# Shaping a nanobody against a RelE/StbE toxin

A phenylalanine sits in a surface loop of the target, with a proline and an isoleucine nearby and polar residues around them. The target is a type II toxin-antitoxin mRNA interferase toxin of the RelE/StbE family, from the Patescibacteria group, and the binder is a 121-residue nanobody.

Target sequence, possibly one domain of the protein: MLNIITDTKFKKSFKKKDKFVQNKTIERIRIFRKDPFNILLNNHSLEGEYKGKRSFNITGDYRIIFYYINEDTVCFIDIGTHSELYE

Starting nanobody: EVKLVESGGGLVQPGGSLRLSCAASGRTLSTFNVGWYRQTPGKQRDLVAGIADEGIKRYGDSVKGRFTISRDNTKNTVYLQMNSLKPEDTAVYYCAAIRSSGYPADLKSYWGQGTQVTVSS

Structure prediction before any mutation:
């Protein structure tokens, strides 16, 4: 299973989400750790200011921004809606 | 559209090797996340190995060090080299291509028909 490290910004953003979003996030992280390519995640490379990063979907318009530290470990940078992440 | 055909399965003794091929037609696999999955009766499909569109590889814990995934874009084919095979590796192996564009309308998965691998003495 993938190992996950979280950035301080991710921790702060996650704590601000309501309980429904937090619970869906935990569920999606469980799926992601087992199979990061699961179609529900829409795991894909990003462009622009997040070039070199990837995202996967949580619920609705919420997503996690992350990158690979190595083949076995990822760092979660942030979580939010499209507007919250891109302004 | 992408059509996937798996090949290379068969019967092999414990400790043996097999090489699975997943040949694609229609579109190139270079813009897809591609994975090998396996399924035994009564269980869900489990990720065995995957290769992202940008090339990073992922292996299931039980196959790490024994299996190697690779992609040959000139042949539009993804391979799974399976070494040191064990009876618990017995399953139907499926190839899947998952679109990685980020556009929800483009989000699709394509699956092959599966190829049987049997490890038995």
């Amino acid at each position: 299973m993938l190992n996950i490290i979280t950035d301080t910004k991710f921790k702060k953003s996650f704590k601000k989400k309501d309980k429904f979003v937090q619970n869906k996030t935990i569920e999606r992280i469980r799926i992601f750790r087992k199979d990061p390519f699961n179609i529900l995640l829409n795991n894909h490379s990003l462009e622009g200011e997040y070039k070199g990063k990837r995202s996967f979907n949580i619920t609705g318009d919420y997503r996690i921004i992350f990158y690979y530290i190595n083949e076995d470990t990822v760092c979660f940078i942030d979580i939010g809606t499209h507007s919250e992440l891109y302004e | 559209e992408v059509k996937l055909v798996e090949s290379g399965g068969g019967l092999v003794q414990p400790g043996g090797s097999l090489r699975l091929s997943c040949a694609a037609s229609g579109r190139t696999l270079s813009t897809f996340n591609v994975g090998w999955y396996r399924q035994t009766p009564g269980k869900q499909r489990d990720l065995v190995a995957g290769i992202a569109d940008e090339g990073i590889k992922r292996y299931g814990d039980s196959v790490k060090g024994r299996f190697t995934i690779s992609r040959d874009n000139t042949k539009n084919t993804v391979y799974l080299q399976m070494n040191s095979l064990k009876p618990e590796d017995t399953a139907v192996y499926y190839c899947a291509a998952i679109r990685s564009s980020g556009y929800p309308a483009d989000l699709k998965s394509y699956w092959g028909q599966g190829t049987q691998v049997t490890v038995s003495s």

That phenylalanine is target F37. Numbering runs sequentially along each chain and follows no antibody scheme. Every structure and every change in binding here is a computational prediction, unconfirmed by measurement. Each design is built on the baseline, the best design so far, and its edits carry forward only if it comes out ahead.

## 1. G102->L and L107->H

In CDR3, G102 grazes target N42 and H44, while L107 rests on target I39 and N42. The design comes out behind in the prediction. H107 keeps both partners and hydrogen-bonds to the I39 backbone, while L102 only brushes H44. These contacts do not explain the loss.

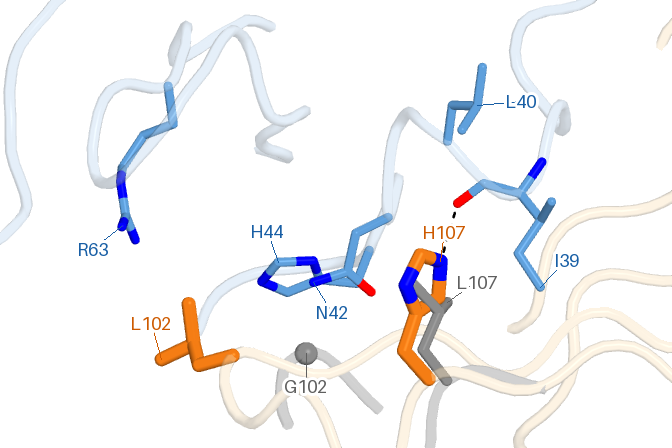
L107->H and G102->L, with old side chains gray, new ones orange, and target residues including I39, N42 and H44 blue. Only one of the repeated predictions is pictured each time, with dashes for its possible hydrogen bonds; only those that persist from model to model count as bonds in the text.

## 2. A52->F and R58->Q

In CDR2, A52 touches only target F37. R58 lies against target L2, P36 and F37, bonds to the M1 and E71 backbones, and forms a salt bridge with D72. Predicted binding is improved, making this the baseline.

F52 reaches target P36, F37, N43, R54 and Y68. Q58 gives up M1, L2 and D72 but adds Y68. The ring probably fills space that alanine leaves empty, though the edits are not tested separately.

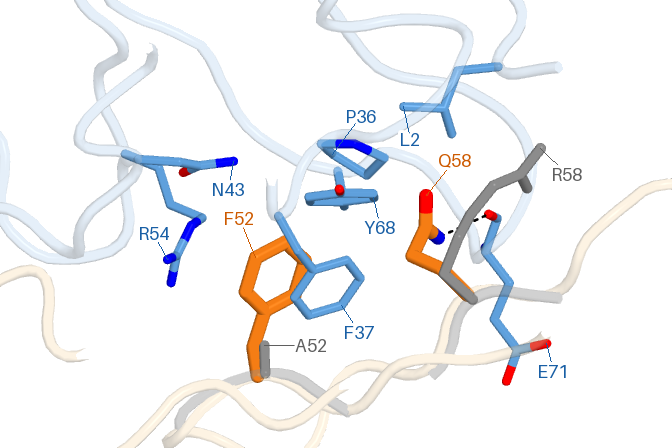
A52->F and R58->Q among target P36, F37, R54, Y68 and E71.

## 3. I98->K and G102->S

In CDR3, I98 leans on target I39, and G102 skims target H44. The pair is predicted to improve binding and joins the baseline. K98 keeps I39 and hydrogen-bonds to target N42, while S102 settles against H44. Lysine plausibly suits this mixed surface through its hydrocarbon stem and polar tip, but either edit could supply the gain.

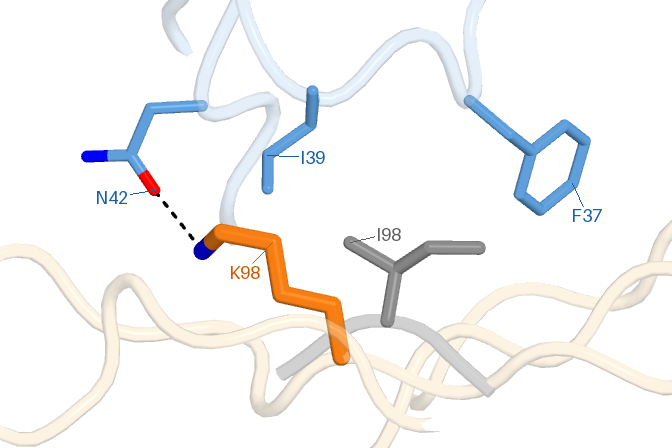
I98->K beside target F37, I39 and N42.

## 4. I51->F and S109->R

I51 in CDR2 has marginal contact with target F37, and S109 in CDR3 sits against target I39. Predicted binding is sharply reduced. The complex cannot be modelled reliably, so there are no new contacts to interpret.

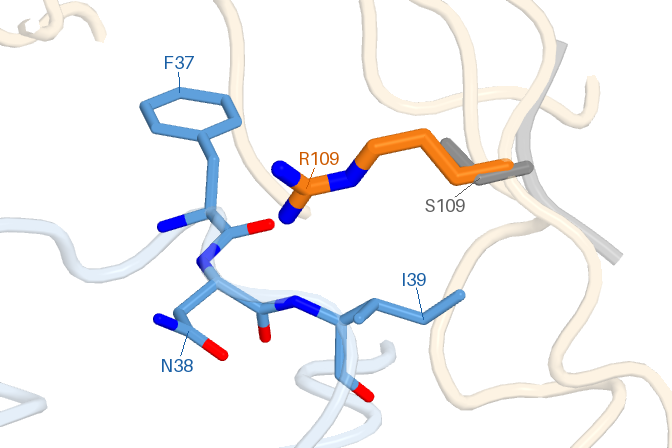
S109->R near target F37, N38 and I39, with the variant laid onto the earlier design's pose.

## 5. D53->T

D53 in CDR2 hydrogen-bonds to target S45 and forms a salt bridge with target R54. This edit comes out far behind in the prediction. Threonine only grazes those partners. The cost may come from the lost polar contacts, or from fitting a beta-branched side chain into the loop.

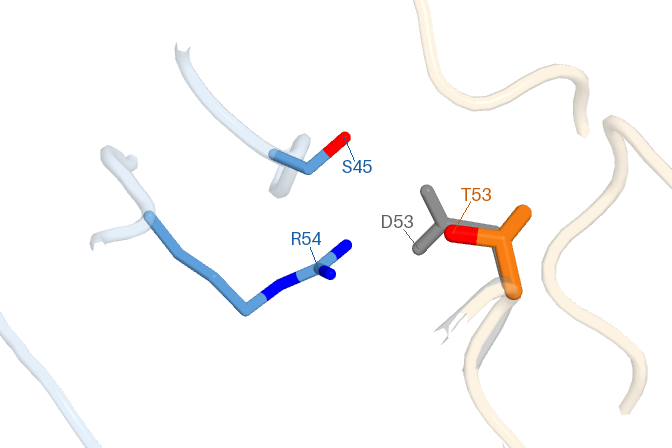
D53->T beside target S45 and R54.

## 6. F52->A and Q58->R

These edits restore the starting residues. F52 spans target P36, F37, N43, R54 and Y68, while Q58 meets target P36, F37, Y68 and E71. The reversal is predicted to impair binding greatly. R58 recovers its salt bridge with target D72, but A52 reaches only F37. As in design 2, covering the aromatic patch seems worth more than that charge pair.

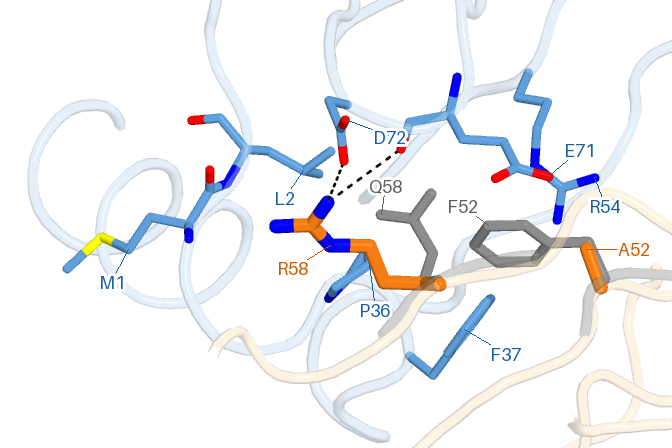
F52->A and Q58->R near target M1, F37, E71 and D72.

## 7. F52->Y and E54->P

F52 covers the patch around target F37 and Y68, while binder E54 touches target S45 and pairs with target R54. The design falls far behind in the prediction, with no trustworthy bound structure. An added hydroxyl could crowd the patch, or proline could distort CDR2, but both ideas are conjecture.

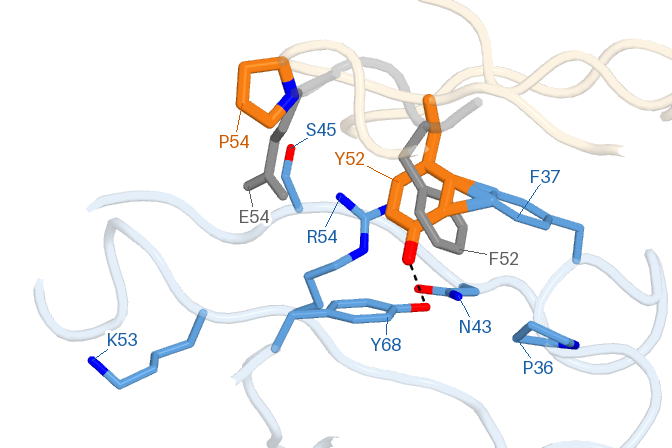
F52->Y and E54->P with target F37, S45, R54 and Y68.

## 8. E54->R and S101->F

Binder E54 contacts target S45 and R54, and S101 in CDR3 lightly touches target N42 and H44. Predicted binding is greatly reduced. The new arginine keeps S45 and pairs with target E47, while the F101 backbone bonds to N42. A positive charge beside target R54 may be unfavorable, although the phenylalanine could also contribute.

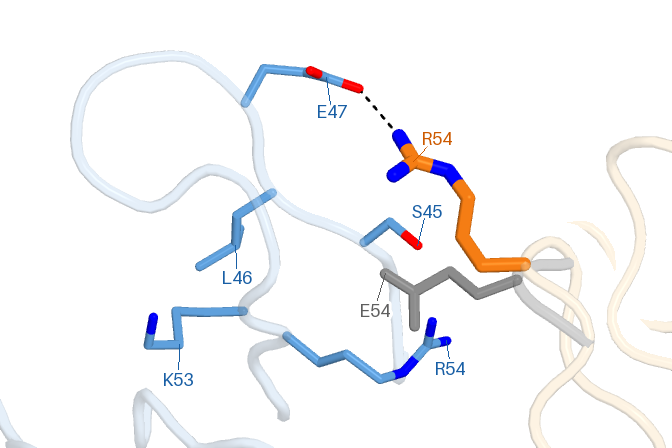
Binder E54->R near target S45, E47, K53 and R54.

## 9. S100->G and S101->F

S100 rests on target H44 and hydrogen-bonds to the backbone and side chain of target S45. S101 skims target N42 and H44. Together the edits are predicted to impair binding. G100 bonds to S45 through its backbone but loses H44, and F101 finds little to touch. Glycine may loosen the loop while the ring offers nothing in return.

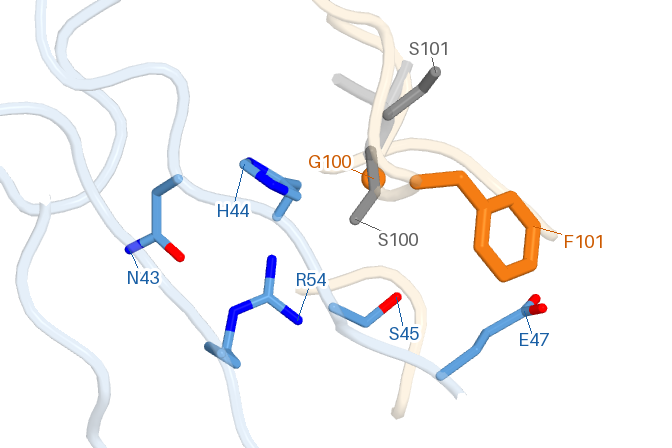
S100->G and S101->F beside target N43, H44 and S45.

## 10. Q58->T and S102->Y

Q58 lies across target P36, F37 and Y68 and bonds to the E71 backbone, while S102 touches target H44. The prediction puts this design far behind. T58 retains only F37, whereas Y102 keeps H44 and adds a hydrogen bond to target H82. Threonine may be too short to replace glutamine, though its effect is not isolated.

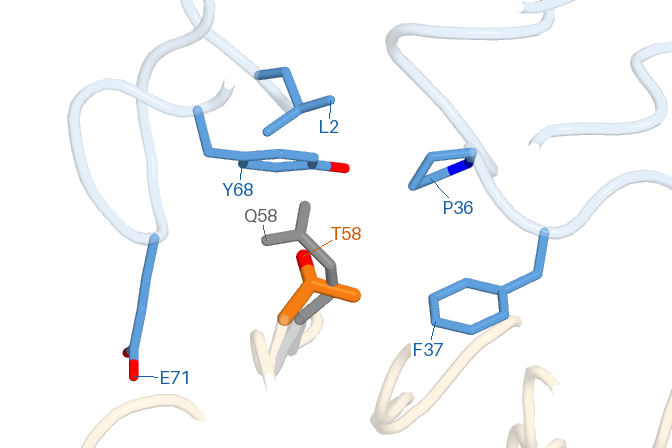
Q58->T among target P36, F37, Y68 and E71.

## 11. F52->W and S100->T

F52 occupies the patch around target F37, and S100 holds target H44 and S45. Predicted binding is steeply reduced. W52 keeps most of its neighbors and hydrogen-bonds to target Y68, but T100 shifts to target N42 and N43. Binder N33 and D53 lose hydrogen bonds, suggesting that extra bulk at either position disturbs the surrounding polar contacts.

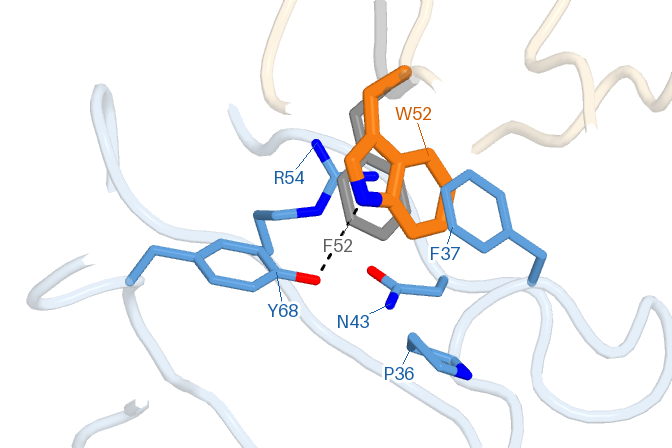
F52->W among target P36, F37, N43, R54 and Y68.

## 12. V34->A and S100->R

V34 in CDR1 scarcely meets target F37, while S100 engages target H44 and S45. This pair is predicted to impair binding severely. A34 remains marginal, and R100 touches H44 without bonding to S45. Binder N33, K98 and S102 also lose contacts. Arginine may fit poorly here, or the smaller residue at 34 may weaken the nanobody's core.

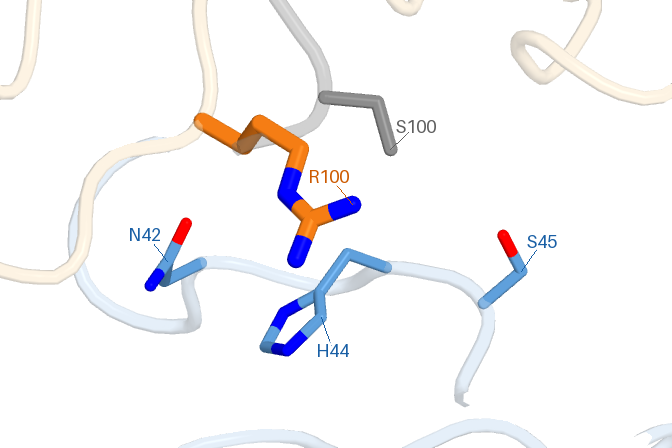
S100->R near target N42, H44 and S45, with the old binder laid onto the new pose.

## 13. N33->E and K57->N

N33 in CDR1 touches target F37 and hydrogen-bonds to target R54 and the N43 backbone. K57 in CDR2 grazes target E71. The design comes out far behind in the prediction. E33 keeps F37 and gains a salt bridge with R54 but loses N43, while N57 stays peripheral. Binder F52 and K98 also shed contacts, so the charge pair may come at the expense of overall fit.

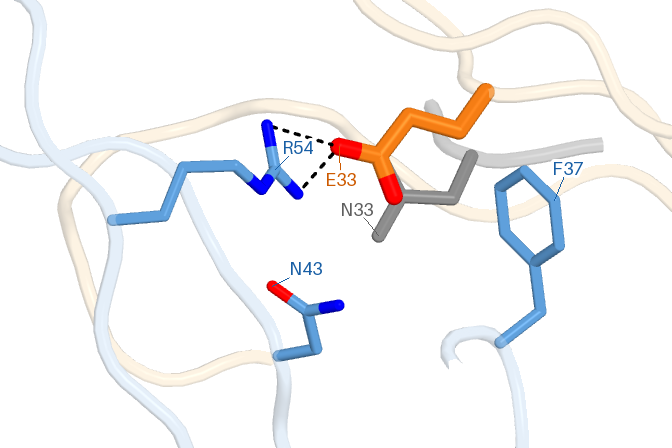
N33->E beside target F37, N43 and R54.

## 14. D53->L and K57->M

D53 bonds to target S45 and R54, while K57 just reaches target E71. Predicted binding is essentially unchanged, and the baseline stays. Neither new side chain keeps a lasting target contact, but binder E54 picks up a hydrogen bond to S45, and K98 one to the target F37 backbone. Such shifts may compensate, so the lost salt bridge alone probably does not explain design 5.

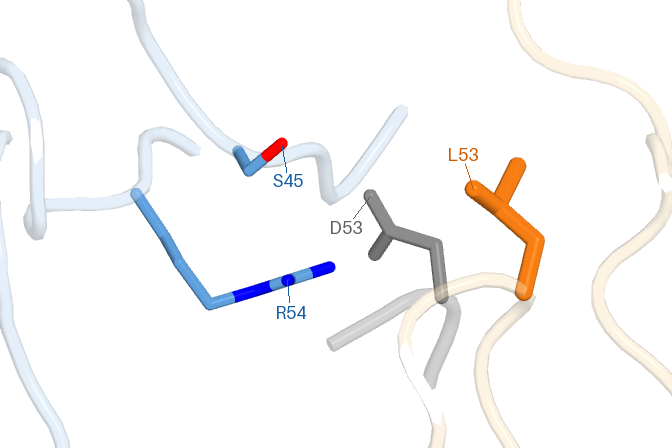
D53->L beside target S45 and R54.

## 15. I51->K and L107->M

I51 brushes target F37, and L107 now rests only on target N42. Predicted binding is reduced. M107 adds target I39 and K51 remains marginal, while binder N33 and D53 lose hydrogen bonds. Position 51 usually faces into a nanobody's fold, so a charge there may unsettle CDR2, though methionine cannot be ruled out.

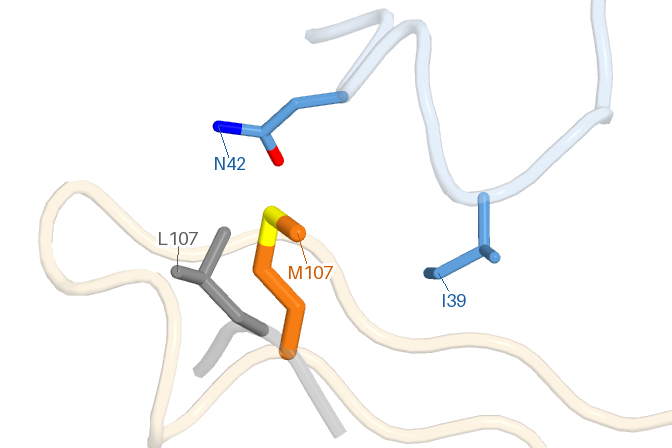
L107->M beside target I39 and N42.

## 16. S101->N

S101 makes only glancing contact with target N42 and H44. The edit is predicted to impair binding greatly. N101 skims H44, and neighboring binder S100 loses its hydrogen bond to the target S45 side chain. Serine at 101 may therefore matter by maintaining the loop shape that positions S100.

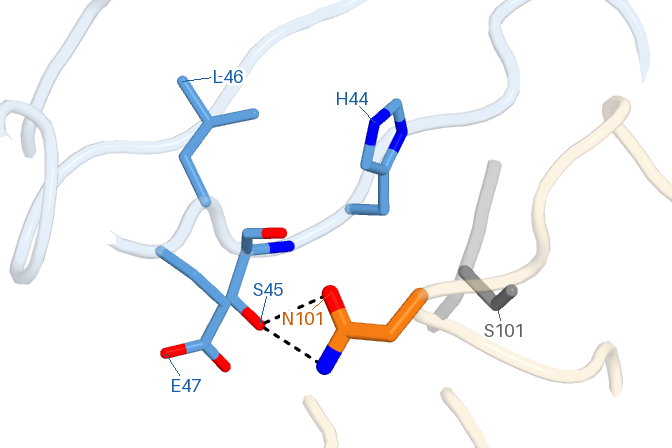
S101->N near target H44, S45, L46 and E47.

## 17. L107->F

L107 lies against target N42. This design comes out ahead in the prediction and becomes the baseline. F107 keeps N42 and regains target I39, a contact lost in design 3. The gain belongs to this edit alone, probably because the broad ring covers the nonpolar isoleucine better.

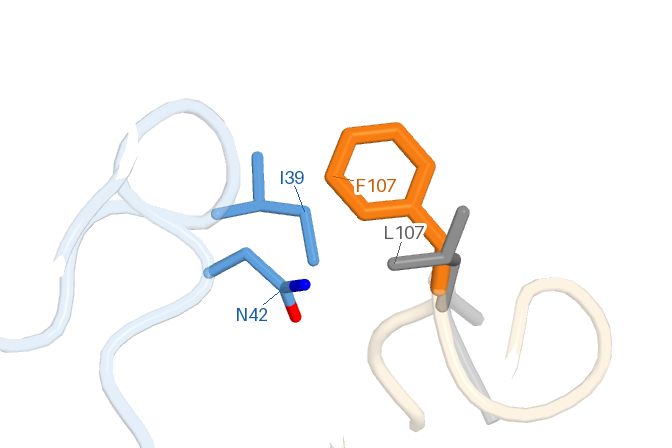
L107->F beside target I39 and N42.

## 18. N33->D and I51->Q

N33 contacts target F37, N43 and R54, while I51 only grazes F37. Predicted binding is heavily reduced. D33 forms a salt bridge with R54 but loses N43, and binder D53 loses its bonds to target S45 and R54. Q51 stays marginal. The acids may compete for one arginine, or a polar residue at 51 may disturb the fold.

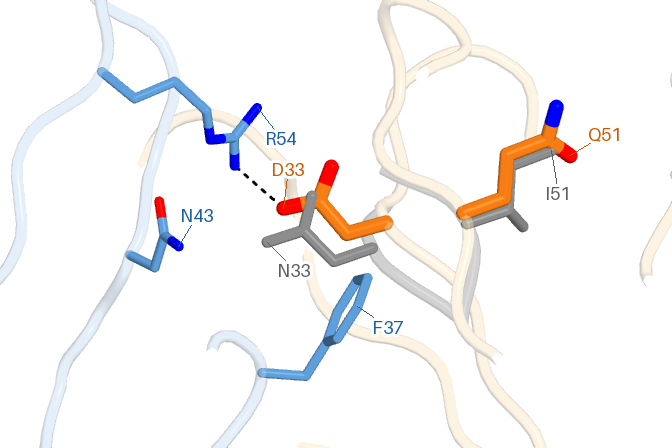
N33->D and I51->Q near target F37, N43 and R54.

## 19. G50->A and S101->Q

G50 in CDR2 hardly reaches target F37, and S101 brushes target N42 and H44. In the prediction, the design lands far behind. A50 now presses on F37, binder F52 loses target F37 and Y68, and Q101 skims target H44 and E47. The added methyl may displace the F52 ring, though design 16 shows that an edit at 101 can be costly by itself.

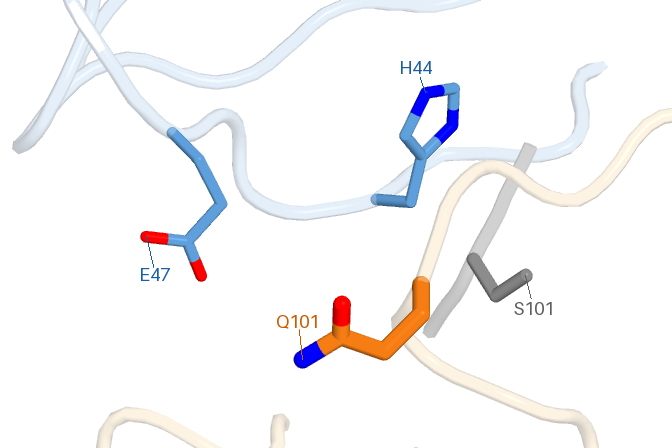
S101->Q beside target H44 and E47.

## The resulting nanobody

Design 17 is the overall best, far ahead of the start in the prediction. It carries A52->F, R58->Q, I98->K, G102->S and L107->F.

Final sequence: EVKLVESGGGLVQPGGSLRLSCAASGRTLSTFNVGWYRQTPGKQRDLVAGIFDEGIKQYGDSVKGRFTISRDNTKNTVYLQMNSLKPEDTAVYYCAAKRSSSYPADFKSYWGQGTQVTVSS

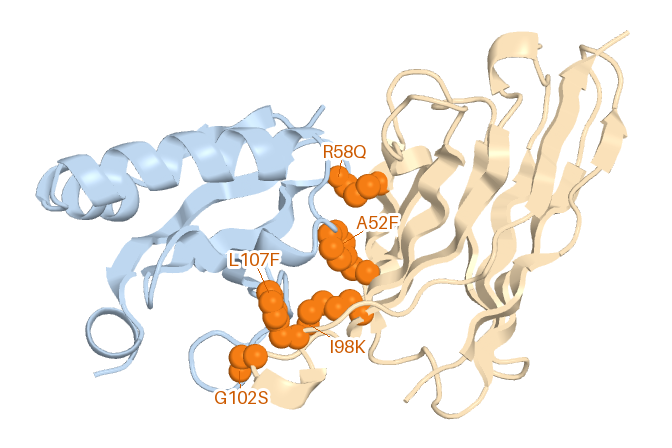
The whole final complex, with the target pale blue, the binder pale orange, and side chains that differ from the start as orange spheres.

## What this target wants from a binder

The predictions favor covering target P36, F37 and Y68 with phenylalanine at binder position 52, paired with a long, neutral glutamine at 58. At target I39 and N42, they favor phenylalanine at 107 and lysine at 98, the latter tested only together with serine at 102, which meets target H44.

Polar contacts surround these patches in the favored model. Neutral binder N33 bonds to target N43 and R54, acidic D53 and E54 face that same arginine, and small S100 holds target S45. Framework residues Y37, L47, D61 and K64 also touch the target, but their importance is untested.

The predictions argue most directly against threonine at 53 and asparagine at 101. With less certainty, because the edits come in pairs, they disfavor acids at 33, larger rings at 52, arginine or proline at 54, threonine at 58, and replacing G50, I51 or S100. Overall, they favor extending nonpolar contact while preserving the hydrogen bonds around target N43, S45 and R54, and a new salt bridge is no assurance of better predicted binding.